User: Which surface of this DUF924 family protein from Pseudomonadota does the antibody Fv cover?

Target sequence: ARAQQVVREGLEKGFDRQLPPVRRVFAYLVLEHAEDLPSQERAVACFRDLRDQVGGSVRKPFDDFYDYAERHHAVVARFGRFPHRNAILGRPSSEEETAFLREPGSRF

Starting Fv: VH: EVQLVESGGGLVKPGGSLKLSCAASGFTLNGYRRSWVRQTPEKRLELVAHIRPREGEKYYPDTVKGRFTISRDNAKNTLYLQMSSLKSEDTAMYYCTRSMFGKSFLAYWGQGTTLTVSS VL: DIVMTQSHKFMSTSVGDRVSITCKASQDIFDYIAWYQQRPGQSPKLLIYSADIVLTGVPDRFTGSGSGTDFTFTISSVQAEDLAVYYCQQDGSSPGTFGGGTKLEIK

Structure prediction before any mutation:
């Protein structure tokens, strides 16, 4: 919660844009792990912008980061939470979540 | 279970047009990259279009750019490939595909639909 | 575009033999490579991604290795059902391009 708040405040002031691309990834990952749709929307936008700013041989890893952000967004948009965390957090999975968890890659 | 079923293939004369469809089930379209891959009679594979999930960025190789258009209808869970200005070298089996989660490699493939471009 | 070269279009082997299929990229693709199997009359099937990660359900005899430009797909003990064409595909740069395929024939 506090890490997410610090990141959100920094993004409102543009501080992330002063960081090297690799360090920007770590800041945006904080948003990517939040179980709320606004944070997910912000994470996807940030990773897309970061991908568009890098080029050459390093573009593909940042394209992969954007892909992961899109997939995190899709899970939260569908379930409102990350089903792969249910067992660790001691919360029961729904039938739909259980079916999703059988898909390869569903656990990130 | 993930299922992809292509349809719409056939025989077309050079210069003609055809639209392929791919009905999907067992997953939502949001969250996965979708692609069309063709296999020529010589068994060469070529990715001819892909569309990213959420915002739908599209990609085409130079061999088909300007002639092929990928699109999707999320409500019908259906992917499309509109092909125009068809040439004999477009003759192939066309597969609808879906990426694996977290990578763009093609984890799921349909059975394919055949396009033949011949005078 | 990155050209993926599979130098052998055909390879002949016997059941129980070890076979290796190679794939070379025209530029560095790190580990952004996958291997597909296409049995006669079937669609391609993804076996290995990121050079050496084998999908769940793929038999242990299938492995992948390599990085940079040189990649190898190995079947440690060939079985009759491994008769297929094997394709590599890079995803280090768009468009994701395929090798020409290597058809494995069983003597």
């Amino acid at each position: 919660a506090r890490a997410q708040q610090v990141v959100r405040e920094g993004l409102e002031k543009g501080f992330d844009r002063q960081l090297p691309p690799v360090r920007r990834v770590f800041a945006y990952l904080v948003l990517e792990h939040a179980e709320d749709l606004p944070s997910q929307e912000r994470a996807v936008a940030c990773f897309r912008d970061l991908r568009d700013q890098v080029g050459g041989s390093v573009r593909k890893p940042f394209d992969d980061f954007y892909d992961y952000a899109e997939r995190h967004h899709a899970v939260v948009a569908r379930f409102g939470r990350f089903p792969h965390r249910n067992a660790i957090l001691g919360r029961p999975s729904s039938e739909e979540e259980t079916a999703f968890l059988r898909e390869p890659g569903s656990r990130f | 279970e993930v299922q992809l079923v292509e349809s719409g293939g056939g025989l077309v004369k050079p210069g003609g047009s055809l639209k392929l469809s791919c009905a999907a089930s067992g997953f939502t379209l949001n969250g996965y990259r979708r692609s069309w891959v063709r296999q020529t009679p010589e068994k060469r594979l070529e990715l001819v279009a892909h569309i990213r999930p959420r915002e739908g960025e599209k990609y085409y190789p130079d061999t088909v750019k300007g002639r092929f258009t990928i699109s999707r209808d999320n409500a019908k869970n259906t992917l499309y490939l509109q092909m125009s200005s068809l040439k004999s070298e477009d003759t192939a089996m066309y597969y609808c595909t879906r990426s694996m989660f977290g990578k763009s490699f093609l984890a799921y493939w349909g059975q394919g639909t055949t396009l033949t471009v011949s005078s | 575009d990155i050209v993926m070269t599979q130098s052998h279009k055909f390879m002949s082997t016997s059941v129980g033999d070890r076979v290796s299929i190679t794939c070379k990229a025209s530029q560095d693709i790190f580990d952004y490579i996958a291997w597909y199997q296409q049995r006669p009359g079937q669609s391609p099937k993804l076996l290995i991604y990121s050079a050496d990660i084998v999908l769940t359900g793929v038999p242990d005899r299938f492995t992948g290795s390599g990085s940079g430009t040189d990649f190898t797909f190995t079947i440690s003990s060939v079985q009759a059902e491994d008769l297929a064409v094997y394709y590599c595909q890079q995803d280090g740069s768009s468009p994701g391009t395929f090798g020409g395929g290597t058809k494995l024939e069983i003597k």

Reply: It covers a highly charged helical face, including R48, R51, D63, D67 and E70, and the loop from E103 to F108. All structures and binding changes here are a computational model's predictions, not observations. Antibody residues carry VH or VL, while unprefixed residues are the target's. Numbering is sequential along each chain. Each variant is compared with the parent sequence, the best so far.

User: What does VH R52I + VL D91L do, in CDR-H2 and CDR-L3?

Reply: It is disfavored by the calculation. In the parent, VH R52 forms salt bridges with D63, D67 and E70, and VL D91 with K60. Hydrophobic replacements cannot make these pairs, but the variant has no reliable pose, so the cause is uncertain.

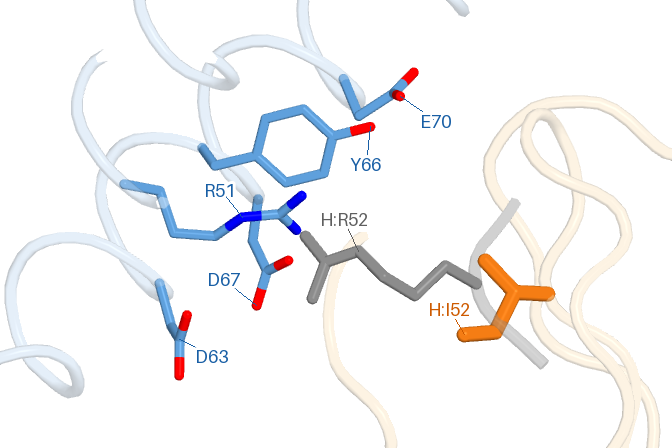
VH R52I near R51, D63, Y66, D67 and E70, with the old side chain gray, the new one orange and target residues blue. Here and below, any dashes link polar atoms that lie close in one sampled model; only those that persist from model to model count as bonds in the text.

User: And VH R54L, also in CDR-H2?

Reply: This is predicted to strengthen binding. Leucine gives up a salt bridge with E41 but still rests against V44 and H73, and VH E55 now touches V44 too. Removing a positive charge near R48 probably helps. VH R54L joins the parent sequence.

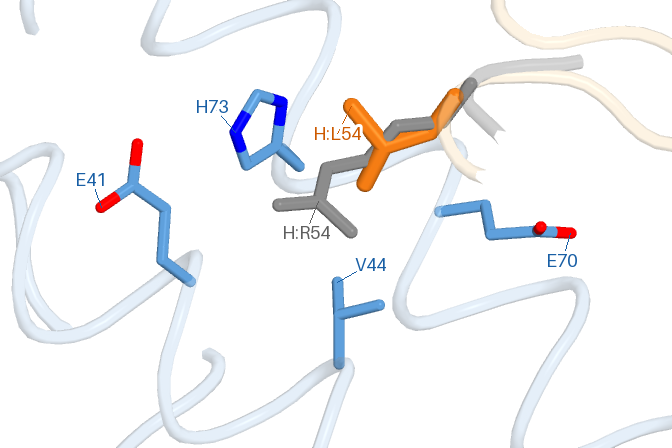
VH R54L with E41, V44, E70 and H73.

User: What about VH E55S next door?

Reply: It is computed to be unfavorable. Serine keeps the hydrogen bond to Y66 and adds a backbone one to E70. Being short and neutral, though, it loses glutamate's salt bridge with R48 and its packing against V44 and R48.

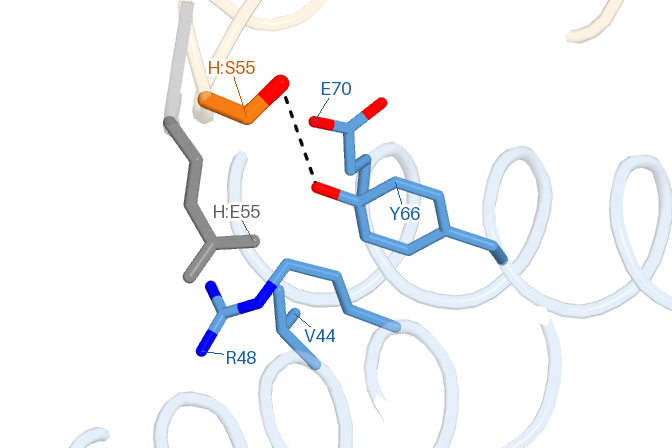
VH E55S with V44, R48, Y66 and E70.

User: How does VH E55D + VL Y32S fare?

Reply: Predicted binding is essentially unchanged, so the parent stays. Aspartate retains the bonds to R48 and Y66, but packs less and lies near negative E70. In CDR-L1, serine loses tyrosine's contact with K60. New contacts with P104 may offset these losses.

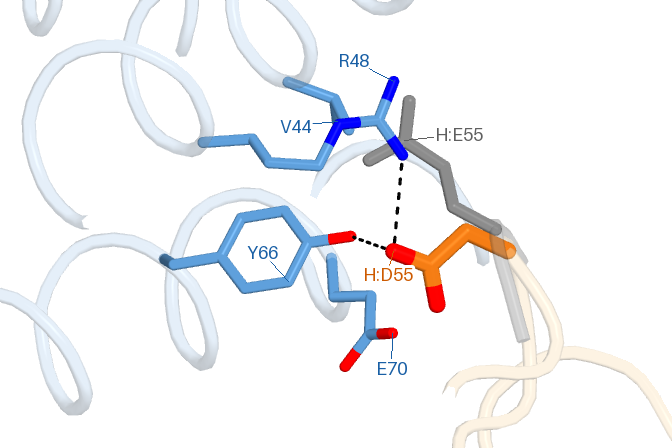
VH E55D with V44, R48, Y66 and E70.

User: What happens with VH G102N in CDR-H3?

Reply: The calculation favors it, and it is carried forward. Glycine only grazes Y68 and R71, whereas asparagine lies against P104 and G105. A closer fit to this loop seems to outweigh the lost salt bridge between VH R52 and D67.

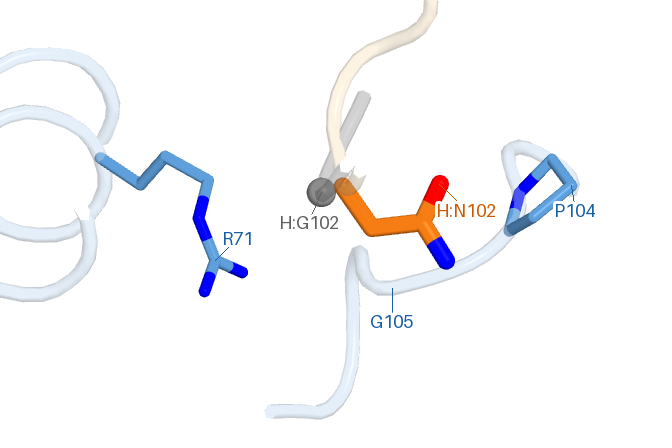
VH G102N with R71, P104 and G105, the old binder overlaid on the new pose.

User: And VH E57V in CDR-H2?

Reply: It is predicted to weaken binding greatly. Glutamate pairs with R51, while valine merely brushes Y66. That charge pair appears important.

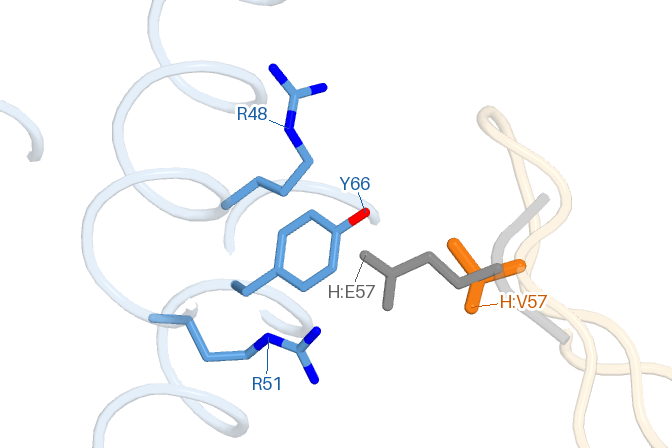
VH E57V with R48, R51 and Y66.

User: What about VH Y32F + VH R33P in CDR-H1?

Reply: The pair is computed to be unfavorable. Phenylalanine lacks the hydroxyl that bonds to E103, and proline trades arginine's salt bridges with D63 and D67 for contact with R71. Either loss could be responsible.

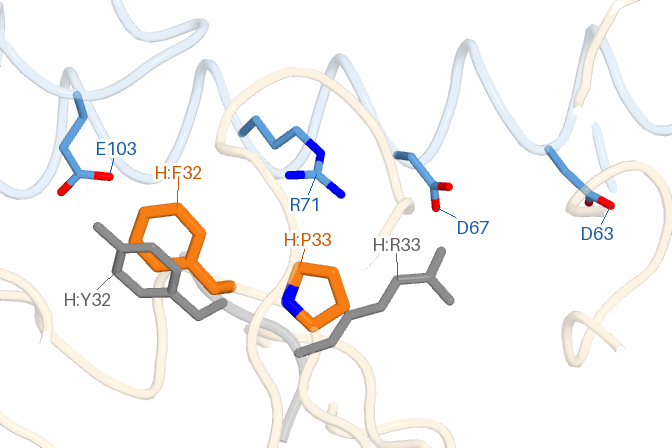
VH Y32F + VH R33P with D63, D67, R71 and E103.

User: How does VH L54D compare?

Reply: The calculation disfavors it. Aspartate leaves V44 and hardly reaches H73, and neighboring VH E55 loses its salt bridge with R48. This spot seems to suit a nonpolar side chain better than either charge.

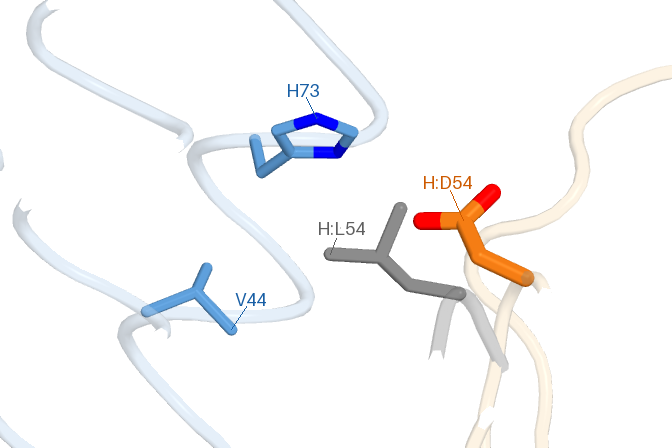
VH L54D with V44 and H73.

User: What does VH G31H + VH R52I do?

Reply: It is strongly disfavored by the calculation. In CDR-H1, histidine adds packing against A74 and a backbone hydrogen bond to R71. Isoleucine, however, makes no lasting contact where arginine pairs with D63 and E70, and the pose shifts. The lost charge is a likely cause, though neither mutation is isolated.

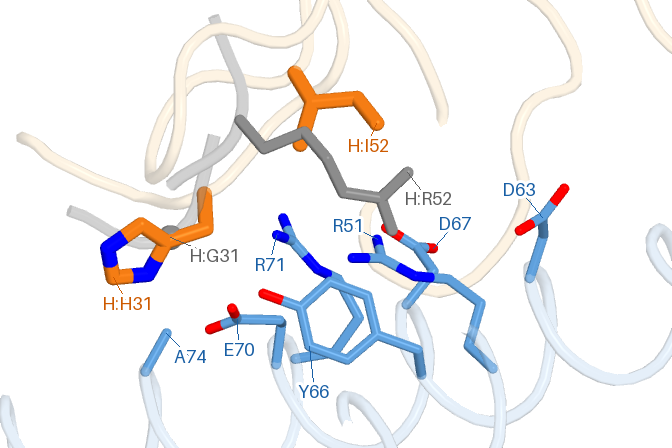
VH G31H + VH R52I with R51, D63, Y66, D67, E70, R71 and A74.

User: And VH R52Y + VH E57R?

Reply: Together they are predicted to weaken binding sharply. The pose moves, with tyrosine against D63 and D67 and hydrogen-bonded to D64. VH R57 pairs with D63 but sits near positive R59. These contacts apparently cannot replace the original salt bridges, including the one to R51.

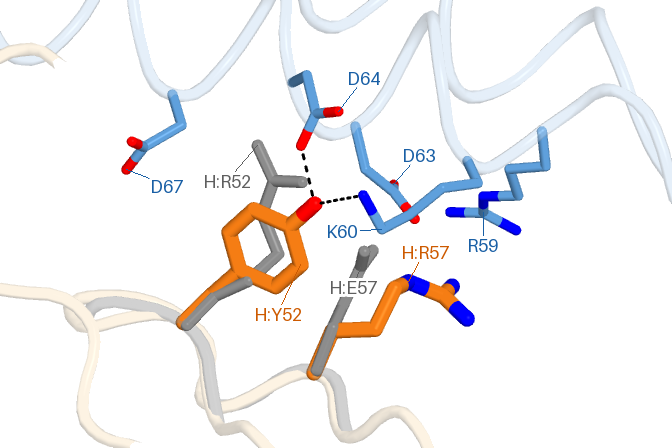
VH R52Y + VH E57R with R59, K60, D63, D64 and D67, the old binder overlaid on the new pose.

User: What about VH E55Q?

Reply: It is computed to be unfavorable. Glutamine offers R48 a hydrogen bond in place of a salt bridge, and loses the contacts with V44 and Y66. Since its size resembles glutamate's, the charge probably matters.

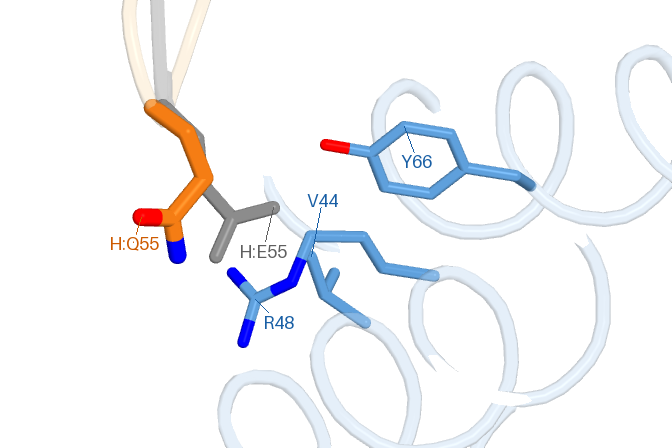
VH E55Q with V44, R48 and Y66.

User: How does VH R52S fare?

Reply: The calculation disfavors it heavily. Serine hydrogen-bonds to E70, but arginine's salt bridges and its packing against Y66 disappear. VH R33 also loses D63. A small polar group seems insufficient for this acidic patch.

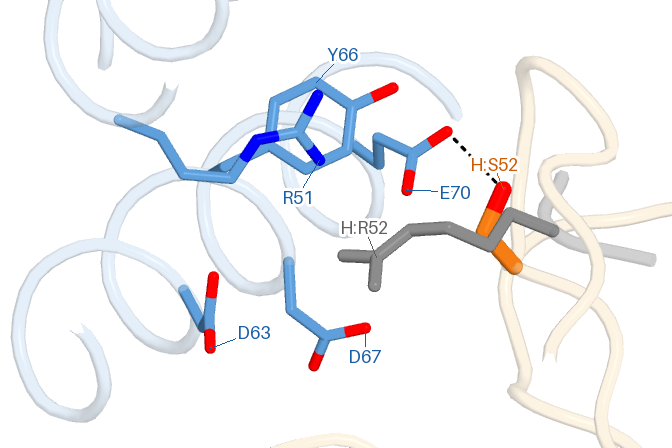
VH R52S with R51, D63, Y66, D67 and E70.

User: And VH R52Y alone?

Reply: It is computed to be highly unfavorable. No trustworthy pose emerges, so contacts cannot explain the result, although it fits a need for positive charge near D63, D67 and E70.

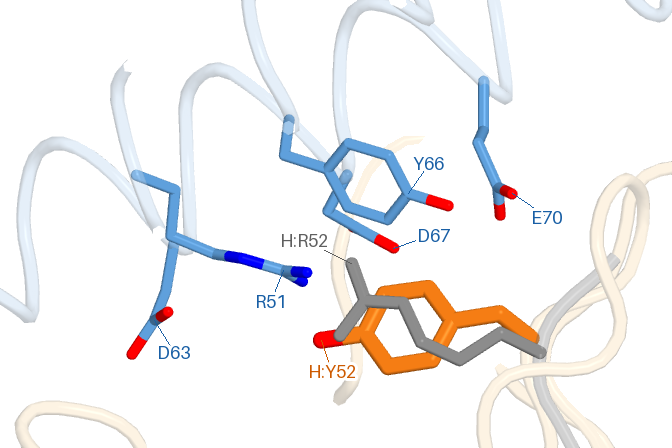
VH R52Y with R51, D63, Y66, D67 and E70.

User: What happens with VH L54V + VH E55D?

Reply: This variant is predicted to weaken binding. Valine still touches V44 and H73 and adds E70. Aspartate keeps its bonds to R48 and Y66 but loses packing against V44 and R48. Shortening both neighbors may loosen the fit, though the contacts do not settle it.

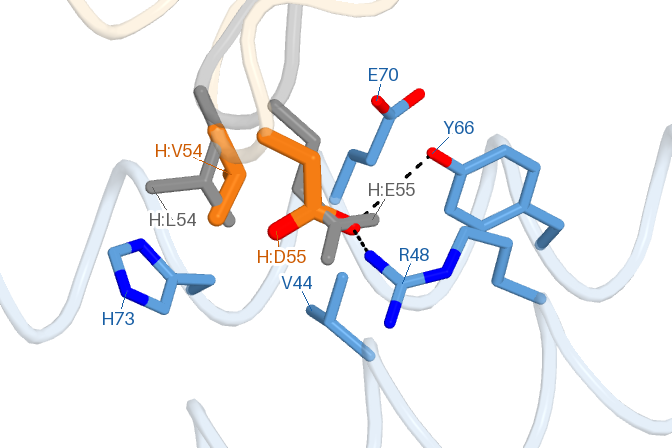
VH L54V + VH E55D with V44, R48, Y66, E70 and H73.

User: What about VH R52K + VL Y32D?

Reply: It is favored by the calculation, and both mutations enter the parent sequence. Lysine stays positive, pairing with D67 instead of D63 and E70. VH L54 and VH E55 gain contacts with E70, perhaps improving the loop's fit. VL Y32 only skims D64, and its replacement makes no stable contact. Neither mutation can be credited alone.

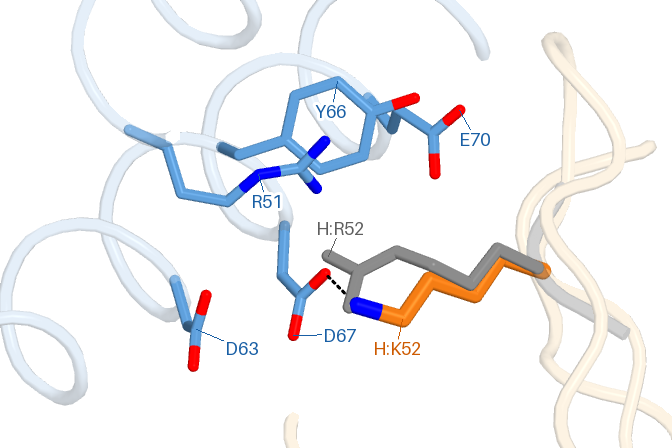
VH R52K with R51, D63, Y66, D67 and E70.

User: And VH F101Q in CDR-H3?

Reply: It is computed to be unfavorable. Phenylalanine nestles among R71, V75, F100, G105, S106 and F108. Glutamine hydrogen-bonds with R71 and still touches V75 and F100, but loses G105, S106 and F108. The ring probably fills this partly hydrophobic pocket better.

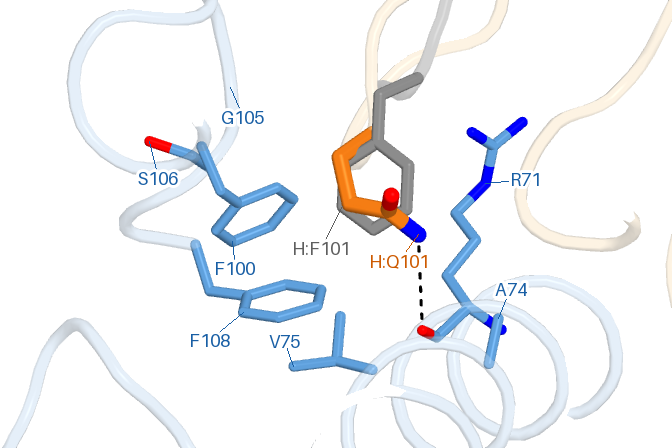
VH F101Q with R71, A74, V75, F100, G105, S106 and F108.

User: How does VH L54F compare?

Reply: The calculation rates it about level, so leucine stays. Phenylalanine keeps V44 and H73 and touches E41 instead of E70. The extra bulk seems tolerated without benefit.

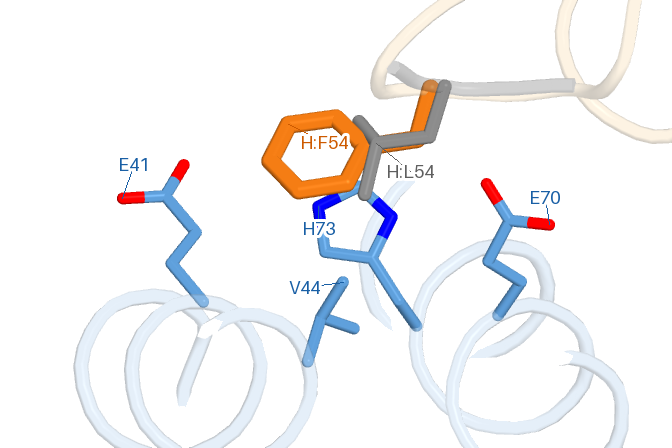
VH L54F with E41, V44, E70 and H73.

User: What does VH E55G + VL Y49N do?

Reply: It is predicted to weaken binding. Glycine loses glutamate's contacts with V44, R48, Y66 and E70. In the framework, VL Y49 has only a glancing contact with P104, and asparagine has no steady one. The glutamate is the likelier loss, given the serine and glutamine results.

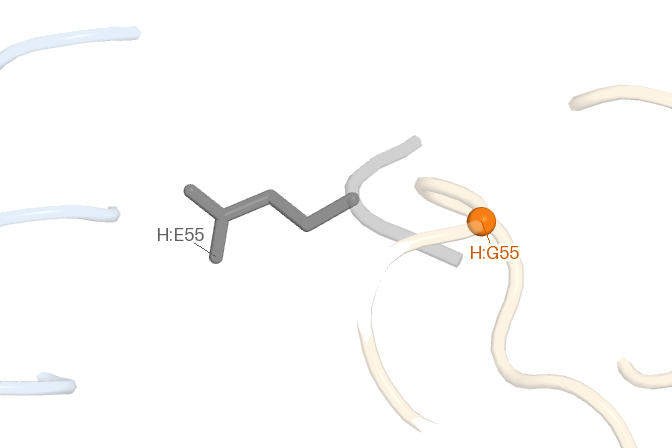
VH E55G, with the old binder overlaid on the new pose and no target residue close enough to draw.

User: Which design is best overall?

Reply: The best carries VH R52K + VH R54L + VH G102N + VL Y32D. It is strongly favored over the start by the calculation, with moderate confidence in the modelled interface.

Final Fv: VH: EVQLVESGGGLVKPGGSLKLSCAASGFTLNGYRRSWVRQTPEKRLELVAHIKPLEGEKYYPDTVKGRFTISRDNAKNTLYLQMSSLKSEDTAMYYCTRSMFNKSFLAYWGQGTTLTVSS VL: DIVMTQSHKFMSTSVGDRVSITCKASQDIFDDIAWYQQRPGQSPKLLIYSADIVLTGVPDRFTGSGSGTDFTFTISSVQAEDLAVYYCQQDGSSPGTFGGGTKLEIK

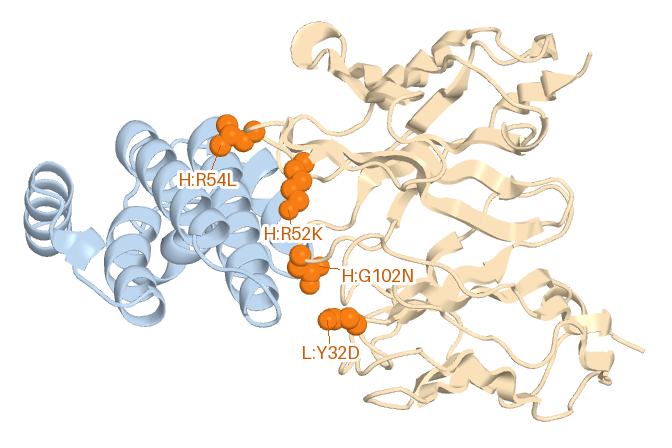
The whole final complex, with the target pale blue, the binder pale orange and side chains that differ from the start as orange spheres.

User: So what does this target want from a binder?

Reply: The predictions favor matched charges across CDR-H2: lysine or arginine at VH 52 for the acidic patch around D67, glutamate at VH 55 for R48, and glutamate at VH 57 for R51. They also favor leucine or phenylalanine at VH 54, against V44 and H73. In CDR-H3, they prefer phenylalanine at VH 101 in the pocket by V75 and F108, with asparagine at VH 102 against P104 and G105.

VH Y32 and VH R33, which bond to E103 and D67, look worth keeping, though they are only changed together. VH T28, VH L29 and VH R98 contact R78, A74 and E103 respectively, but are untested.

The predictions argue most strongly against removing the charge at VH 52 or VH 57. They also disfavor a neutral residue at VH 55, a charged one at VH 54, and trading the VH F101 ring for glutamine.